User: My starting design is an 84-residue minibinder against bacterial large ribosomal subunit protein uL22. How does it sit?

Target: METTIIQRYIHTSPRKLRLVADMVRMSTPDKALEILKFTRNYASTDLKKAVESAIASGKQKGMEKINFKSVEINEGPRLKRMRAGSRGRGKPYKRRMSHIKIVLTDGKEGK

Starting design: DIEELFEVINAFLDYLDDPDEEIAEELIRLLRRALRRLRLGRRGRRYLREAIEAIEGGDEDAEDIAYPTTRFLMRRGRRMVERQ

Modelled complex:
Amino acid sequence: METTIIQRYIHTSPRKLRLVADMVRMSTPDKALEILKFTRNYASTDLKKAVESAIASGKQKGMEKINFKSVEINEGPRLKRMRAGSRGRGKPYKRRMSHIKIVLTDGKEGK
Amino acid sequence: DIEELFEVINAFLDYLDDPDEEIAEELIRLLRRALRRLRLGRRGRRYLREAIEAIEGGDEDAEDIAYPTTRFLMRRGRRMVERQ
């Protein structure tokens, strides 16, 4: 059995969010939450909420031995670098948004 | 010391999110303290020293140096939490 949580339009760069995701995906979800307690910054808060939601979703479905199947950080849609239609010099600015996709499994997939 | 290591990690994450001058100064202060108090090995000490130089100097590539340093520290911090 699996459960999937997708959180979109997170205002944190994919690069930074992947740092935090790389740290936690190597642990169990419960340990990930313990690790994330030490990282009290903006990117970690978003990931922590996503992991908590995924765990809660899995428990709602009756999953017991919950483990990460995947933690993916994708770049959100890019808004075009819009400028009032003219070429300014202005700062090329970014819109660094991310999508978080977490899949948890209880190891009973296909078995 | 887990708490001190994550204090440095958190300061790095703040810096990578918003590399403003006050954030950078606090990070440098914590990095210098960590060099004295944490056992990071030769590679870890080099990472921290290079980060201090790049951030203190205002180098354009300071974030490219800070990112792998943060990754190194986070891997170590994860292992320390897992050993508890």

Model: All structures and binding changes here are computed from predicted interfaces, not measured. The binder's first helix lies against target Phe38 through Tyr42 and reaches Lys16. Its fourth helix runs from target Arg15 across Leu19, Val20 and Met23 to Ser27, Ile35 and Phe38. This design is our initial baseline, and substitutions always refer to the binder.

User: What does p.Arg78Gln do?

Model: It is predicted to be tolerated, leaving the baseline unchanged. In the fourth helix, glutamine keeps arginine's contacts with target Met23 and Ile35 and hydrogen-bonds to Ser27. Binder Arg75 takes over touching target Met26, which may even out the exchange.

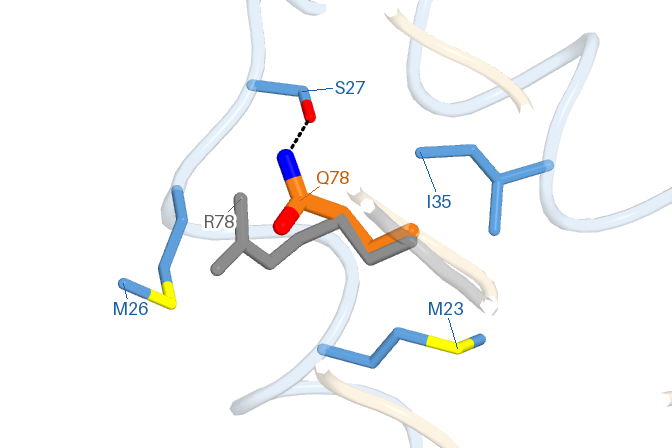
Close-up of p.Arg78Gln, with the old side chain gray, the new one orange, and target Met23, Met26, Ser27 and Ile35 blue. Each close-up shows one of several predicted models, with close polar atoms joined by dashes; the description keeps to bonds found in a majority of the models.

User: And p.Phe6Ile, in the first helix?

Model: This mutant is predicted to be damaging. Isoleucine still meets target Phe38 and Thr39, but binder Asn10 loses its hydrogen bonds to the target backbone. The aromatic ring may help position this helix.

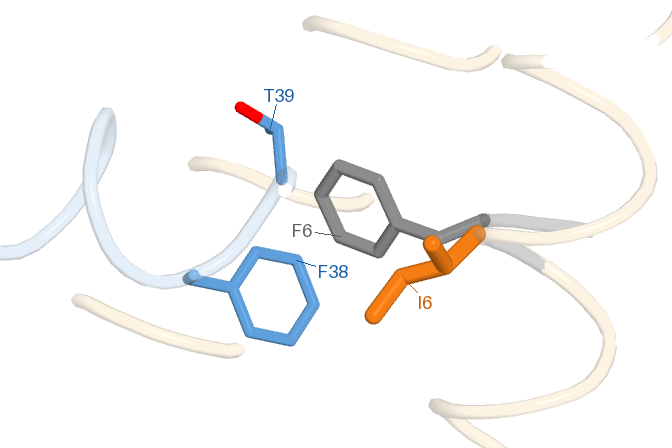
The p.Phe6Ile site beside target Phe38 and Thr39, with the old binder overlaid on the new pose.

User: What about p.Phe6Met?

Model: Methionine is predicted to be severely damaging. No reliable placement emerges, so its contacts are uncertain. A flexible chain may be a poor replacement for a flat ring against target Phe38 and Thr39.

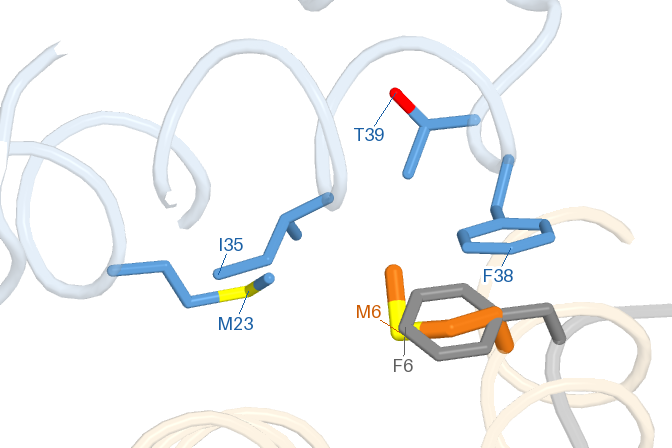
The p.Phe6Met site with target Met23, Ile35, Phe38 and Thr39.

User: How does p.Met74Ala fare?

Model: It is predicted to be damaging. Methionine reaches from the fourth helix to target Leu19, Val20 and Met23, whereas alanine reaches only Met23, probably leaving this hydrophobic patch underfilled. Binder Tyr67 also loses its contacts, although the first helix gains some.

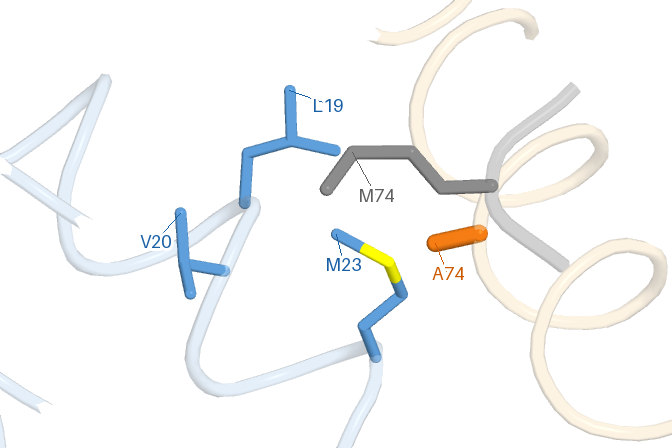
Target Leu19, Val20 and Met23 around p.Met74Ala.

User: What happens with p.Asn10Asp?

Model: This substitution is predicted to be advantageous and enters the baseline. In the first helix, aspartate gives up a hydrogen bond to target Phe38's backbone but keeps the Arg40 backbone bond and Thr39 contact. Binder Asp14 gains a hydrogen bond to target Asn41. A negative charge plausibly suits this arginine-bearing loop.

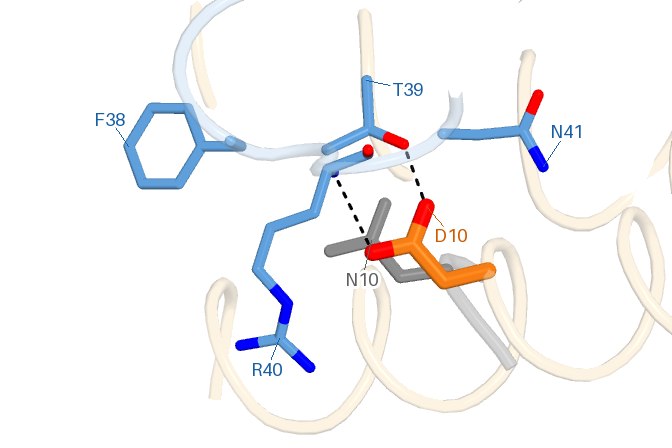
The p.Asn10Asp site with target Phe38, Thr39, Arg40 and Asn41.

User: And p.Leu13Phe, a helical turn along?

Model: Phenylalanine is predicted to be advantageous, and it is carried forward. Leucine touches target Lys16 and Asn41; the ring adds Leu19, Val20 and Ala43, apparently filling hydrophobic space. Binder Asp10 also replaces Asp14 in bonding to target Asn41.

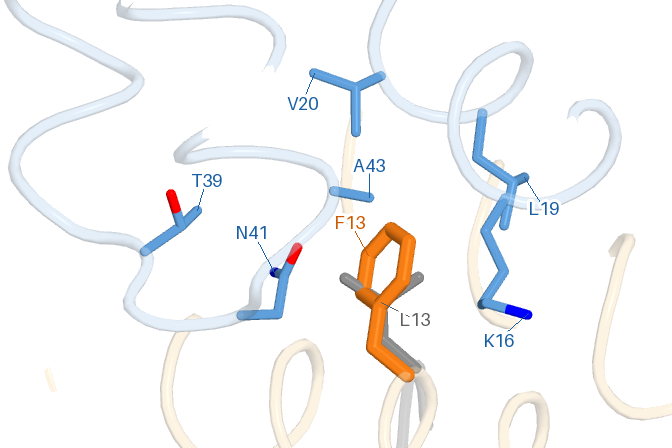
Target Lys16, Leu19, Val20, Asn41 and Ala43 around p.Leu13Phe.

User: What does p.Met80Ala change?

Model: The mutant is predicted to be tolerated, and the baseline stays. Neither side chain at this fourth-helix position makes lasting contact with the target, which probably explains the indifference.

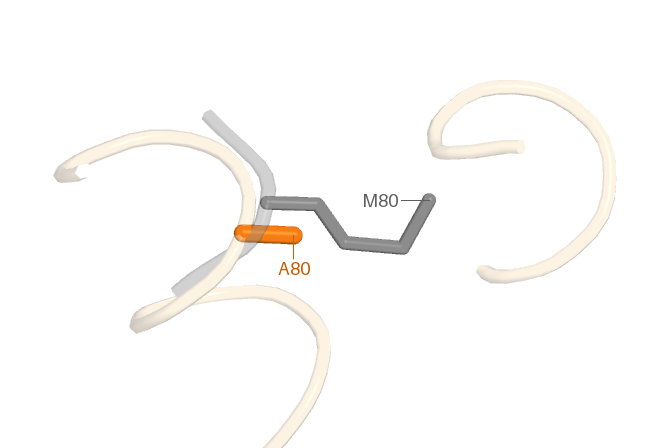
The p.Met80Ala site, with no target residue near enough to draw.

User: How about p.Glu82Ile?

Model: That is predicted to be damaging. Near the fourth helix's end, glutamate hydrogen-bonds to target Ser27 and rests against Lys31, while isoleucine merely grazes Ser27. Binder Arg78 gains hydrogen bonds nearby, but this polar edge seems to prefer glutamate.

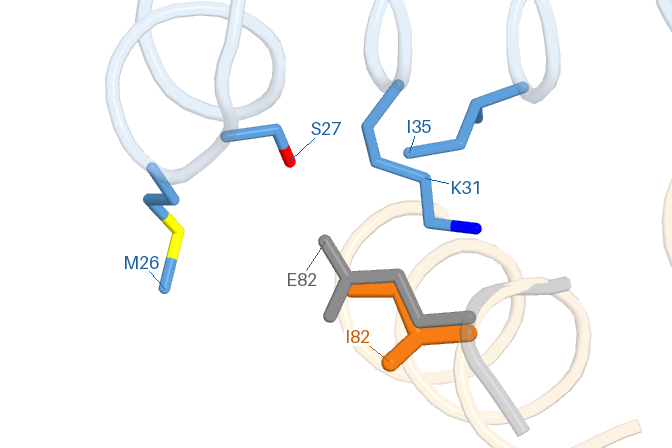
The p.Glu82Ile site with target Met26, Ser27, Lys31 and Ile35.

User: And p.Gln84Trp, at the binder's tip?

Model: Tryptophan there is predicted to be damaging. Glutamine only brushes target Phe38, and tryptophan finds no consistent partner. The contacts offer little explanation.

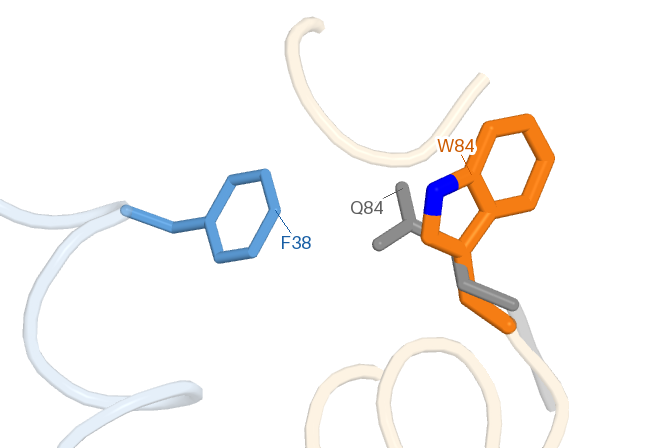
Close-up of p.Gln84Trp with target Phe38.

User: What comes of p.Phe6Ser?

Model: It is predicted to be strongly damaging. Serine still touches target Phe38 and Thr39, even hydrogen-bonding to Phe38's backbone, but loses the Ile35 contact that phenylalanine makes in this baseline. As with isoleucine and methionine, the ring's size and shape appear hard to replace.

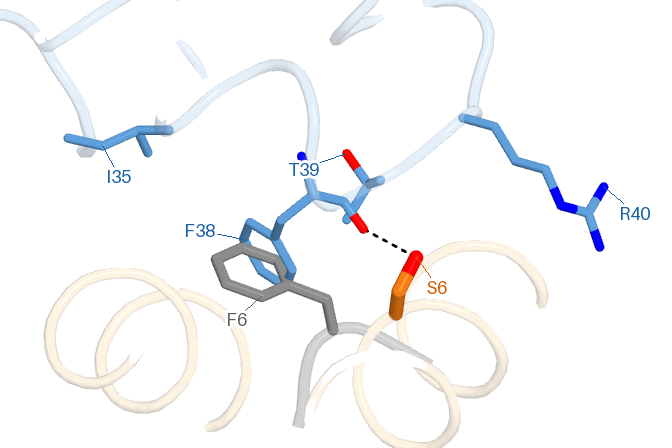
Target Ile35, Phe38, Thr39 and Arg40 around p.Phe6Ser.

User: What about p.Asp10Tyr?

Model: This mutant is predicted to be severely damaging, and it cannot be placed with confidence. Tyrosine removes the charge and may be too bulky to reproduce aspartate's hydrogen bonds with target Arg40 and Asn41.

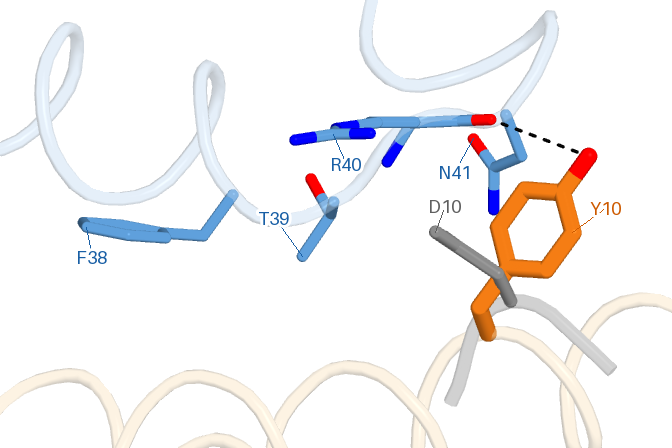
The p.Asp10Tyr site with target Phe38, Thr39, Arg40 and Asn41.

User: And p.Phe13Ser?

Model: Serine here is predicted to be highly damaging. It touches target Arg15 and Lys16 but loses Leu19, Val20, Asn41 and Ala43. The binder shifts, and its Ile2 and Phe6 leave target Phe38, suggesting that Phe13 anchors the first helix.

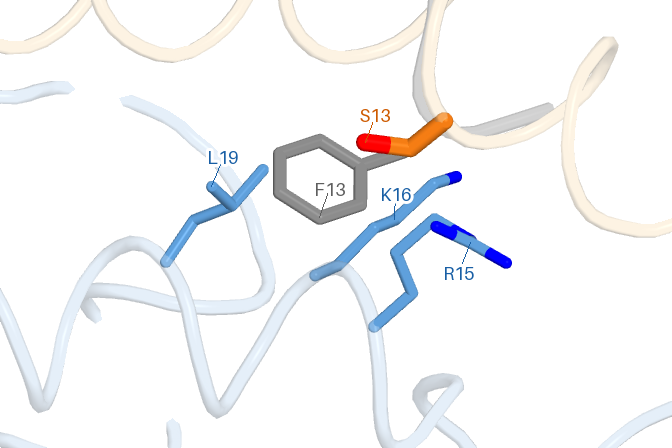
The p.Phe13Ser site beside target Arg15, Lys16 and Leu19, with the old binder overlaid on the new pose.

User: How does p.Tyr67Met compare?

Model: It is predicted to be damaging. Methionine preserves this fourth-helix position's packing against target Arg15 and Leu19, but lacks the hydroxyl for tyrosine's hydrogen bond to the Arg15 backbone. That loss is the likely cost.

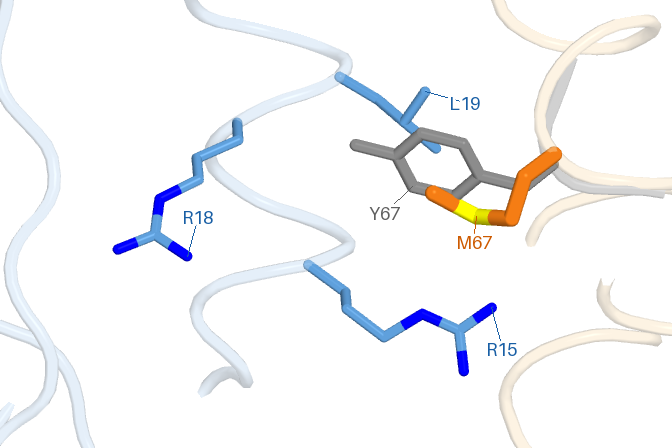
Target Arg15, Arg18 and Leu19 around p.Tyr67Met.

User: What does p.Glu50Arg do, in the third helix?

Model: The charge reversal is predicted to be advantageous and joins the baseline. Neither residue steadily touches the target, so the contacts do not explain the gain.

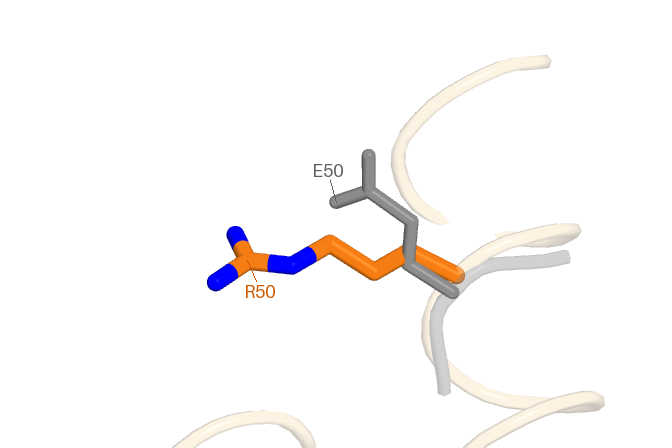
The p.Glu50Arg site, with no target residue near enough to draw.

User: How about p.Met74Trp?

Model: This substitution is predicted to be strongly damaging. Tryptophan retains target Val20 and Met23 and adds Ile35 and Thr39, while the salt bridge to target Arg15 passes from binder Asp64 to Glu63. The large ring may crowd the interface; together with alanine, it suggests a space suited to intermediate size.

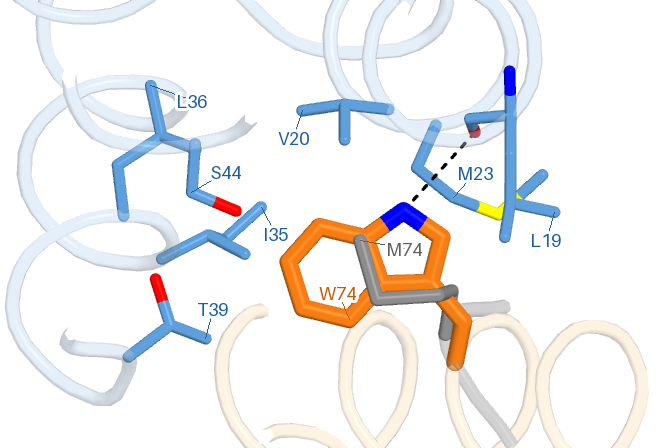
The p.Met74Trp site with target Val20, Met23, Ile35 and Thr39.

User: What if p.Asp10Asn restores the original residue?

Model: Reverting is predicted to be highly damaging in this baseline. Asparagine regains the bond to target Phe38's backbone but loses the one to Asn41, and binder Phe13 slips off target Lys16 and Ala43. Since asparagine and aspartate are similar in size, charge and hydrogen-bonding pattern probably make the difference.

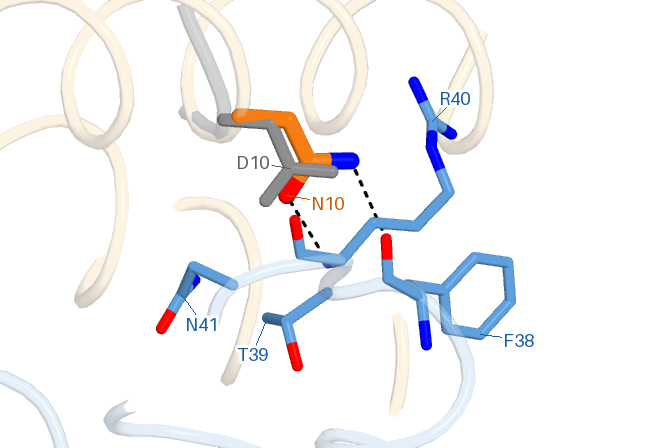
Target Phe38, Thr39, Arg40 and Asn41 around p.Asp10Asn.

User: And p.Tyr67Glu?

Model: Glutamate is predicted to be damaging. It still meets target Arg15 and Leu19, but trades the Arg15 backbone hydrogen bond for a salt bridge. Like methionine, it seems unable to match tyrosine's combination of ring and hydroxyl.

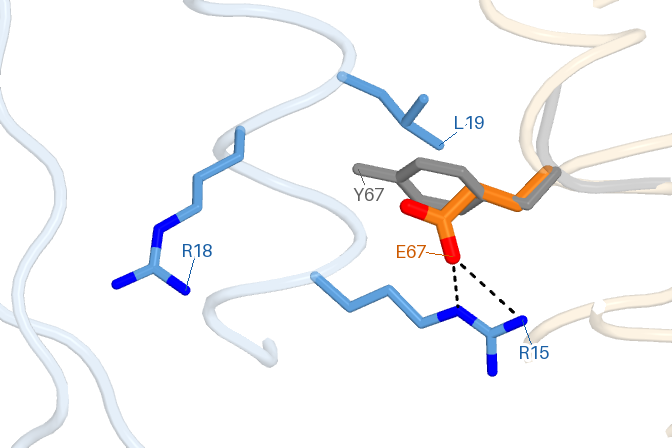
The p.Tyr67Glu site with target Arg15, Arg18 and Leu19.

User: Which design is best overall?

Model: The mutant carrying p.Asn10Asp/p.Leu13Phe/p.Glu50Arg is predicted to be far better than the start, with a confidently modelled interface.

Final design: DIEELFEVIDAFFDYLDDPDEEIAEELIRLLRRALRRLRLGRRGRRYLRRAIEAIEGGDEDAEDIAYPTTRFLMRRGRRMVERQ

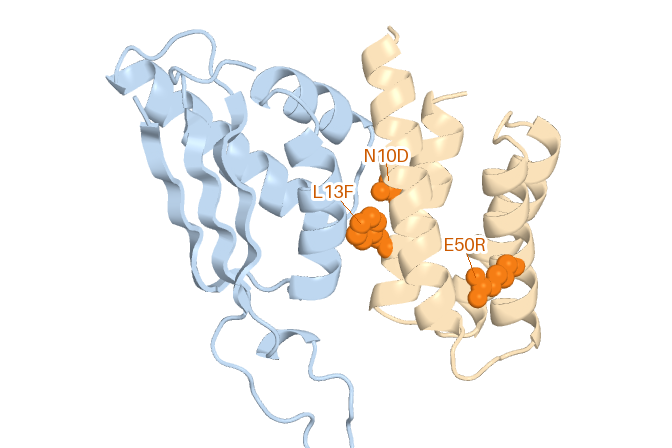
The whole final complex, with the target pale blue, the binder pale orange, and side chains differing from the start as orange spheres.

User: What does this target want from a binder?

Model: The predictions favor a closely fitted hydrophobic center with polar edges. On the binder's first helix, that means phenylalanine at 6 against target Ile35, Phe38 and Thr39, phenylalanine at 13 against target Leu19, Val20 and Ala43, and a compact, charged aspartate at 10 beside target Arg40 and Asn41.

On the fourth helix, they favor tyrosine at 67 for the target's Arg15 backbone, medium-sized methionine at 74 against target Val20 and Met23, and glutamate at 82 near target Ser27 and Lys31. Binder positions 78 and 80 show some latitude, while arginine at 50 is preferred for unclear reasons.

They argue against replacing the aromatic anchors, removing the charge at binder position 10 or 82, shrinking 74, or putting bulky rings at 10, 74 or 84. An added contact is not enough on its own: the side chain also appears to need a shape that suits its site.